# Editing a minibinder against a Streptomyces NADPH-dependent FMN reductase

The target is an NADPH-dependent FMN reductase from an unclassified Streptomyces.

Target sequence: MPMPRLYIISTSTRPSSAGRPLARWIAELAAEHDAFDTRLLDLGEIALPFMDEPEHPEAGVYRHQHTKDWSATIAAGDCFVFVMPMYNGGFGAPLKNAIDYLYQEWQNKPVGLVSYSAGKSGGAPAVEMIQPVLGRVGLRPALRTLSVPAIESYVDEEGRFAPTADLRTRAQAVLDAVADLATAPEAERASA

Starting minibinder sequence: GLEEEFFGLVRGMDKKEARKVLLMFIAETLERFLAENPDPSDEEFNALMQRFADLKAAFEERYA

Predicted complex (target, then binder):
Amino acid sequence: MPMPRLYIISTSTRPSSAGRPLARWIAELAAEHDAFDTRLLDLGEIALPFMDEPEHPEAGVYRHQHTKDWSATIAAGDCFVFVMPMYNGGFGAPLKNAIDYLYQEWQNKPVGLVSYSAGKSGGAPAVEMIQPVLGRVGLRPALRTLSVPAIESYVDEEGRFAPTADLRTRAQAVLDAVADLATAPEAERASA
Amino acid sequence: GLEEEFFGLVRGMDKKEARKVLLMFIAETLERFLAENPDPSDEEFNALMQRFADLKAAFEERYA
Repeated sequence: MPMPRLYIISTSTRPSSAGRPLARWIAELAAEHDAFDTRLLDLGEIALPFMDEPEHPEAGVYRHQHTKDWSATIAAGDCFVFVMPMYNGGFGAPLKNAIDYLYQEWQNKPVGLVSYSAGKSGGAPAVEMIQPVLGRVGLRPALRTLSVPAIESYVDEEGRFAPTADLRTRAQAVLDAVADLATAPEAERASA
Repeated sequence: GLEEEFFGLVRGMDKKEARKVLLMFIAETLERFLAENPDPSDEEFNALMQRFADLKAAFEERYA
């Protein structure tokens, strides 16, 4: 099997997001992981407008070029990691919007969840809140997740993410879980 | 406390080296706190964050 295409998706669109250094670091870690062909995507750069397709996404008939481009990008991906801030106890509107544009392109693909916050929760409530959305579009969430409290404590003066050894280990566990989902046949999981 | 522990670790280092240790010291202290206190109150968490702010200020003053 060729190496699965993994998209690490930085989902904050705020200009000074600590999520970008985190996402960049996750992408570097994933590139070292021999299981993936890794790419980094930034929703702030992709800049999707609010959902503006006239047809239901399940039909797969897209009018706008930005939707066709997004569709082509996601269709090329085999698995994902979402790097998500917690806003108001939930995950952010840009990620929900990016998910809402498409349907078939998400189906049966693994996703790892990395959340962060300025406060003590590390965005764990956002991880809980996204689960029904993932189920509805057929994404398969990895059981190992990472929530990073006090995210600014890991970002140096140059804006680089400086992980501890413990954080690296926990991030590797997420990537391992995504790799296992991406490579394990359904029959093999049932026989375990 | 934290000032004594940190400045003991960085004895003899220049500012650039000591700043790298400061970042790691804060992150590791945070992780240890959360491991020992997995559901802290907002007040407890904010008190720790204030101790980190105070340590950063002490660092800048010492190395000014």

All structures and effects on binding described here are computed, not measured.

## Round 1: Ser41Trp

Binder Ser41 sits in the loop before helix 3 and only grazes target Lys120. Replacing it with tryptophan is predicted to be strongly deleterious, and the starting design remains the current lead. The variant has no reliable placement on the target. Serine often caps the start of a helix, so the edit may disturb the binder's local structure.

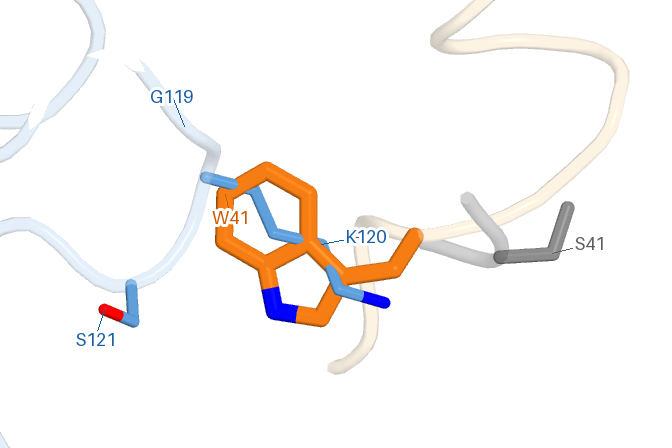
Ser41Trp laid onto the earlier pose near target Gly119, Lys120 and Ser121, with the old side chain gray, the new one orange and target residues blue. Here and below, any dashes link polar atoms that lie close in one sampled model; the text goes by what most predictions agree on, which may be fewer bonds.

## Round 2: Phe45Leu

Phe45, in binder helix 3, rests against Gly119 and Lys120 in a target loop. With leucine in its place, computed binding goes down sharply. No convincing binding mode emerges. Leucine is still hydrophobic, which suggests that shape matters: a flat ring can lie closely against the backbone that a glycine leaves exposed.

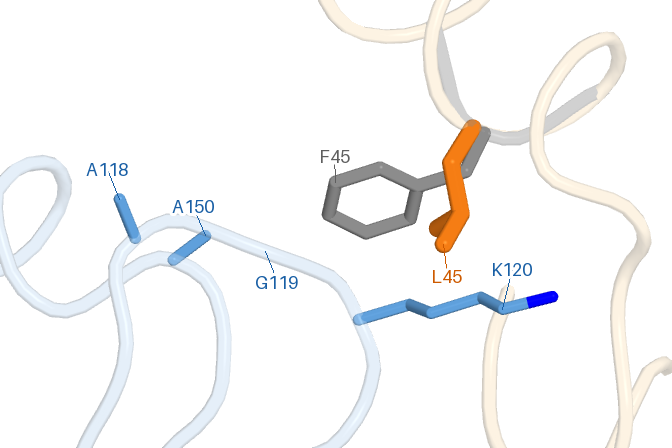
Phe45Leu superimposed on the earlier pose, beside target Gly119 and Lys120.

## Round 3: Glu28Asp

This edit shortens Glu28 in binder helix 2, which lightly touches target Thr164. Predicted affinity decreases, and the edit is dropped. Asp28 keeps both the charge and the marginal contact, so the contacts do not explain the loss. Aspartate's lower helix propensity may contribute.

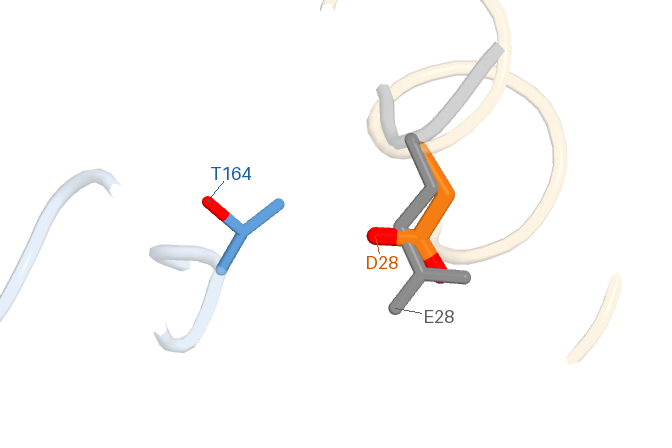
Glu28Asp next to target Thr164.

## Round 4: Phe45Ser

A small, polar serine replaces the binder ring that lies against target Gly119 and Lys120. The edit is expected to hurt badly. The modelled complex becomes uncertain, plausibly because serine supplies almost none of the surface with which phenylalanine covers this loop.

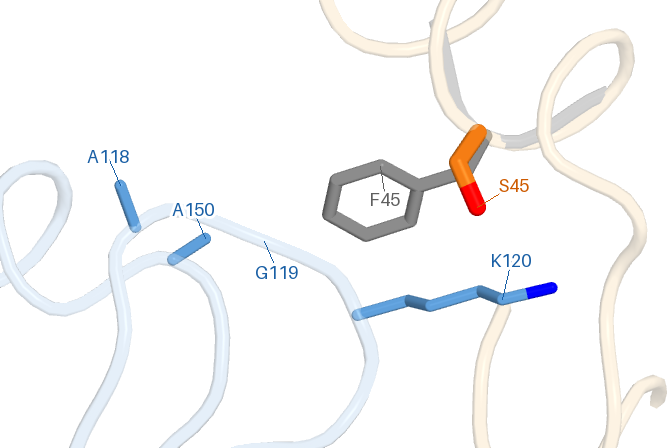
Phe45Ser overlaid on the earlier pose, with target Ala118, Gly119, Lys120 and Ala150.

## Round 5: Glu28Gln

Binder Glu28, in glancing contact with target Thr164, becomes an uncharged amide of similar size. This is predicted to destabilize the complex severely. The variant cannot be placed with confidence, and so faint a contact does not account for that. Since aspartate costs less, the negative charge may matter here.

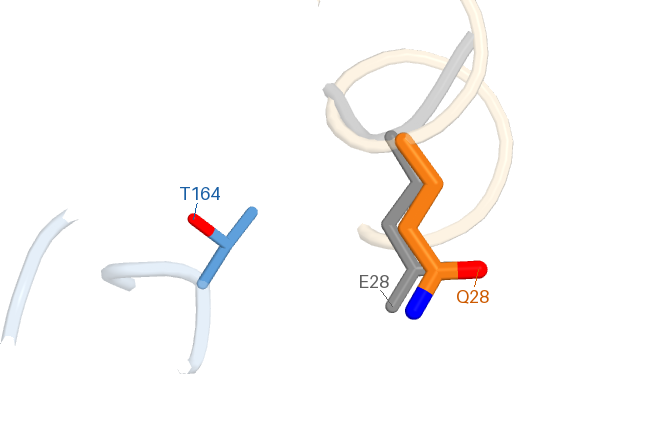
Glu28Gln laid onto the earlier pose beside target Thr164.

## Round 6: Phe45His

Histidine offers a different aromatic ring where binder Phe45 meets target Gly119 and Lys120. Predicted affinity decreases steeply, and there is no dependable pose to inspect. Aromaticity alone seems insufficient: imidazole is smaller and more polar than a phenyl ring, and its nitrogens are costly to bury without partners.

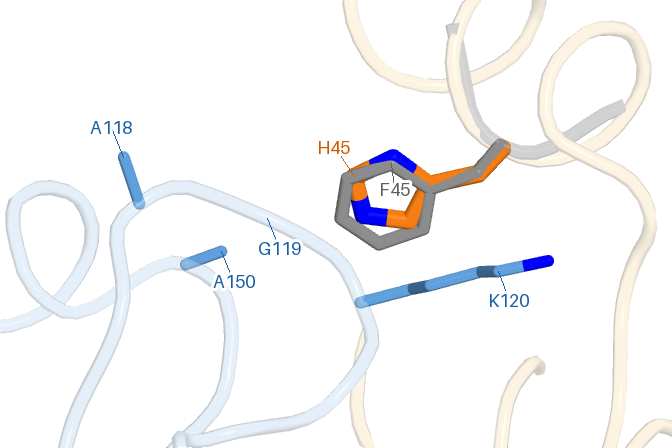
Phe45His superimposed on the earlier pose near target Gly119, Lys120 and Ala150.

## Round 7: Phe45Pro

Proline enters binder helix 3 in place of the ring covering target Gly119 and Lys120. The change is predicted to be highly deleterious. The binder's position is left unresolved. Besides removing the ring, proline restricts the backbone and may distort the start of the helix.

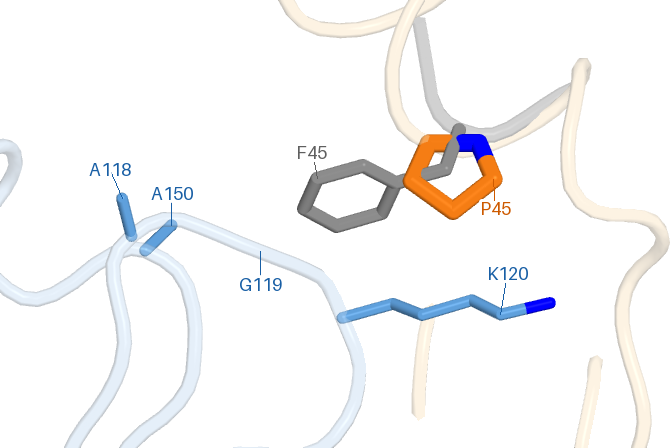
Phe45Pro overlaid on the earlier pose by target Gly119 and Lys120.

## Round 8: Glu31Ser

Glu31 in binder helix 2 hydrogen-bonds to target Tyr154 and Thr164 and leans on the latter, while lying near the like-charged target Asp166. When it becomes serine, computed binding goes down by a large margin. No trustworthy arrangement is found. Serine is probably too short to bridge those hydroxyls, a loss that would outweigh any relief from repulsion.

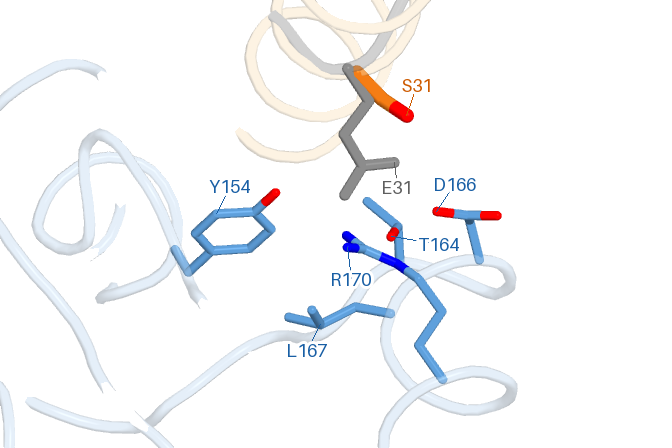
Glu31Ser laid onto the earlier pose among target Tyr154, Thr164 and Asp166.

## Round 9: Phe45Glu

This edit puts a negative charge where binder Phe45 contacts target Gly119 and the positively charged Lys120. It is predicted to destabilize the complex greatly. A salt bridge to the lysine is conceivable, but no credible pose supports one. Opposite charge apparently cannot substitute for the ring's nonpolar packing.

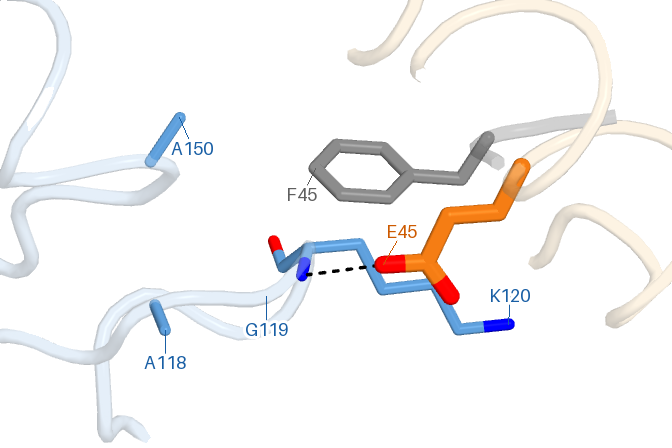
Phe45Glu with target Ala118, Gly119, Lys120 and Ala150.

## Round 10: Phe45Ile

Isoleucine takes over the binder position facing target Gly119 and Lys120. Computed binding goes far down, leaving the docking geometry in doubt. As with leucine, a branched aliphatic side chain seems unable to reproduce the fit of the flat ring.

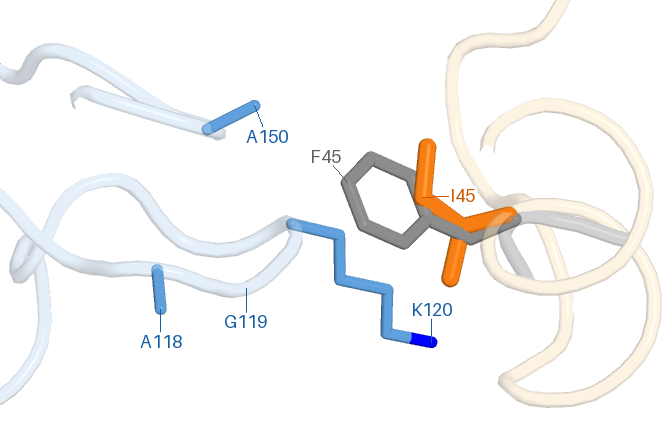
Phe45Ile superimposed on the earlier pose beside target Gly119 and Lys120.

## Round 11: Glu31Leu

Leucine replaces binder Glu31, which hydrogen-bonds to target Tyr154 and Thr164 close to target Asp166. The edit is expected to hurt considerably, and it yields no well-defined complex. Leucine suits a helix and offers bulk, but its side chain cannot accept hydrogen bonds. Together with the serine result, this points to a need for both reach and polarity.

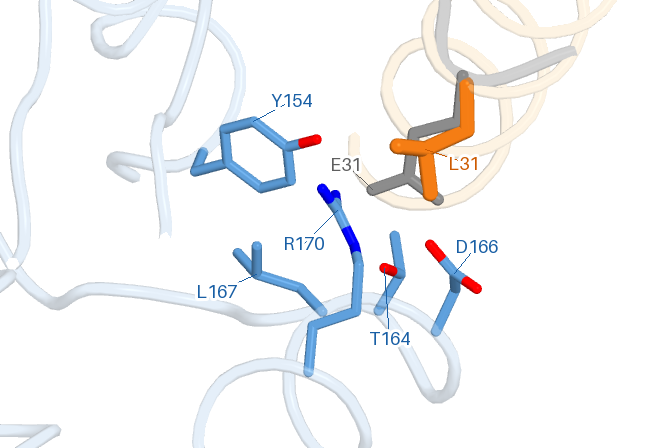
Glu31Leu overlaid on the earlier pose near target Tyr154, Thr164 and Asp166.

## Round 12: Pro40Val

Binder Pro40, in the loop between helices 2 and 3, makes a backbone hydrogen bond to target Lys120. Changing it to valine is predicted to be beneficial, and this variant becomes the current lead. Val40 makes the same bond, so no new contact explains the gain. Releasing proline's backbone constraint may let the loop settle more comfortably.

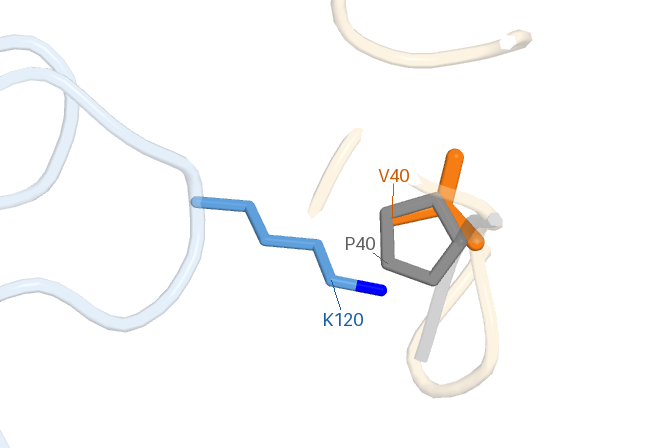
Pro40Val next to target Lys120.

## Round 13: Phe45Tyr

On the current lead, now carrying Val40, this edit adds a hydroxyl to the ring that touches target Gly119 and Lys120. Predicted affinity decreases drastically. Although the ring is retained, the binder has no reliable placement. The site may lack either room or a hydrogen-bond partner for the hydroxyl.

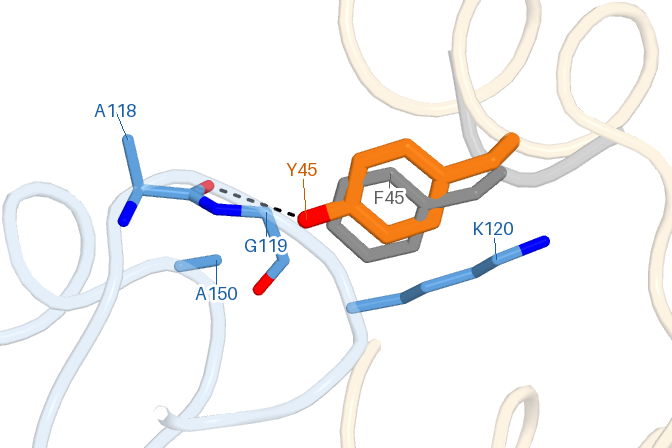
Phe45Tyr beside target Ala118, Gly119, Lys120 and Ala150.

## Round 14: Ser41Arg

Binder Ser41, which just brushes target Lys120, becomes a long, positively charged arginine. The edit is predicted to be severely deleterious, with no clear binding mode. Repulsion from the lysine is possible, but neutral tryptophan also fares badly. Added bulk or the loss of a helix cap would fit both results.

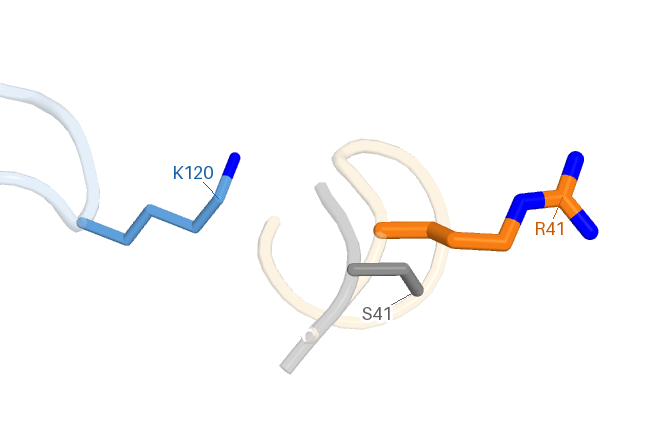
Ser41Arg near target Lys120.

## Round 15: Arg19Gln

Arg19 in binder helix 2 lies against target Glu157 and forms a salt bridge with it. With glutamine here, computed binding goes down, so the current lead keeps arginine. Gln19 still reaches target Glu157 through a hydrogen bond, but that probably repays only part of the lost charge pairing and packing.

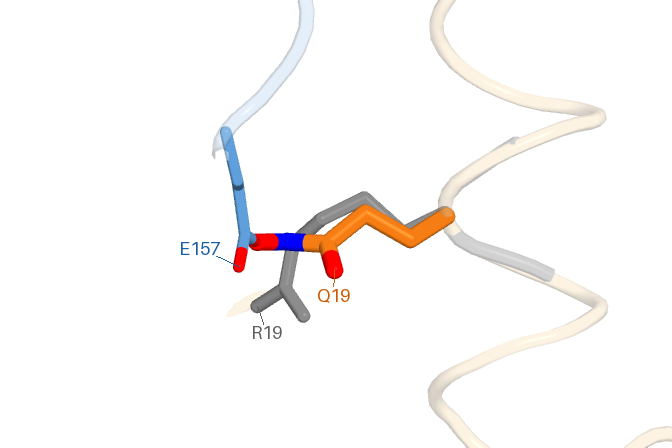
Arg19Gln with target Glu157.

## Round 16: Met24Gln

Met24 in binder helix 2, resting on target Thr164, is exchanged for a polar glutamine of similar length. The edit is predicted to stabilize the complex and joins Pro40Val in the current lead. Gln24 hydrogen-bonds to the backbone of target Pro163. Loops often leave carbonyls unpaired, so an amide donor plausibly suits this stretch better than methionine does.

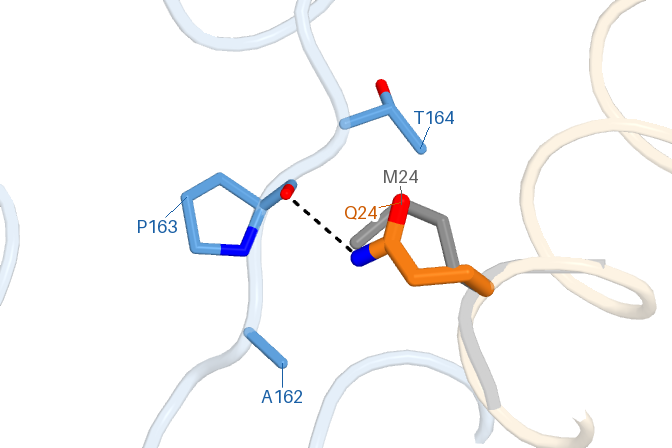
Met24Gln beside target Ala162, Pro163 and Thr164.

## The final design

The best design overall carries Pro40Val and Met24Gln, and its predicted binding is far better than that of the starting design.

Final sequence: GLEEEFFGLVRGMDKKEARKVLLQFIAETLERFLAENPDVSDEEFNALMQRFADLKAAFEERYA

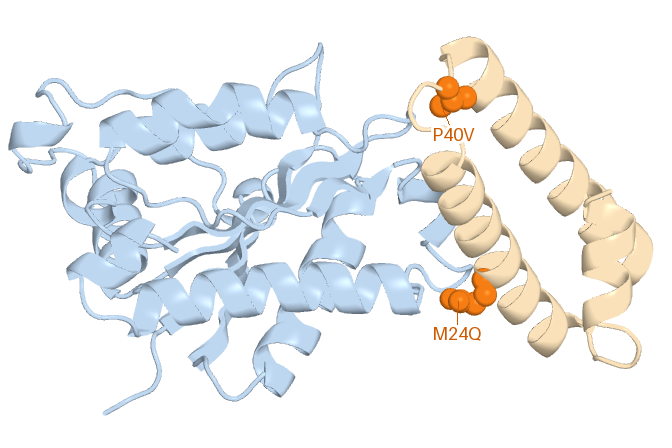
The whole final complex, with the target pale blue, the binder pale orange and the side chains from Pro40Val and Met24Gln as orange spheres.

## What this target wants from a binder

In the confidently modelled final complex, binder helix 2 runs along the target segment from Pro149 to Thr164. Here the predictions favor long polar side chains with specific partners: Arg19 paired with target Glu157, Gln24 bonded to the backbone of target Pro163, and Glu31 bridging target Tyr154 and Thr164 despite the nearby Asp166. Binder Glu28, which now sits against target Thr164, is preferred over aspartate or glutamine, for reasons that remain unclear.

Nonpolar residues fill out the interface. Binder Leu23 meets target Tyr154, Asp156 and Ala162, while binder Ala27, Leu34 and Met49 contact target Tyr154, Pro149 and Ala150, respectively. These positions are unedited, so their preferences are untested.

Around target Gly119 and Lys120, the predictions favor phenylalanine at binder position 45 over every replacement tried, even tyrosine. Target Lys120 also forms a salt bridge with binder Asp42 and a hydrogen bond with the binder backbone at position 40, where valine is preferred to proline. The predictions argue against bulky residues in place of binder Ser41, against removing the charge at binder positions 19, 28 or 31, and most consistently against altering the ring of Phe45.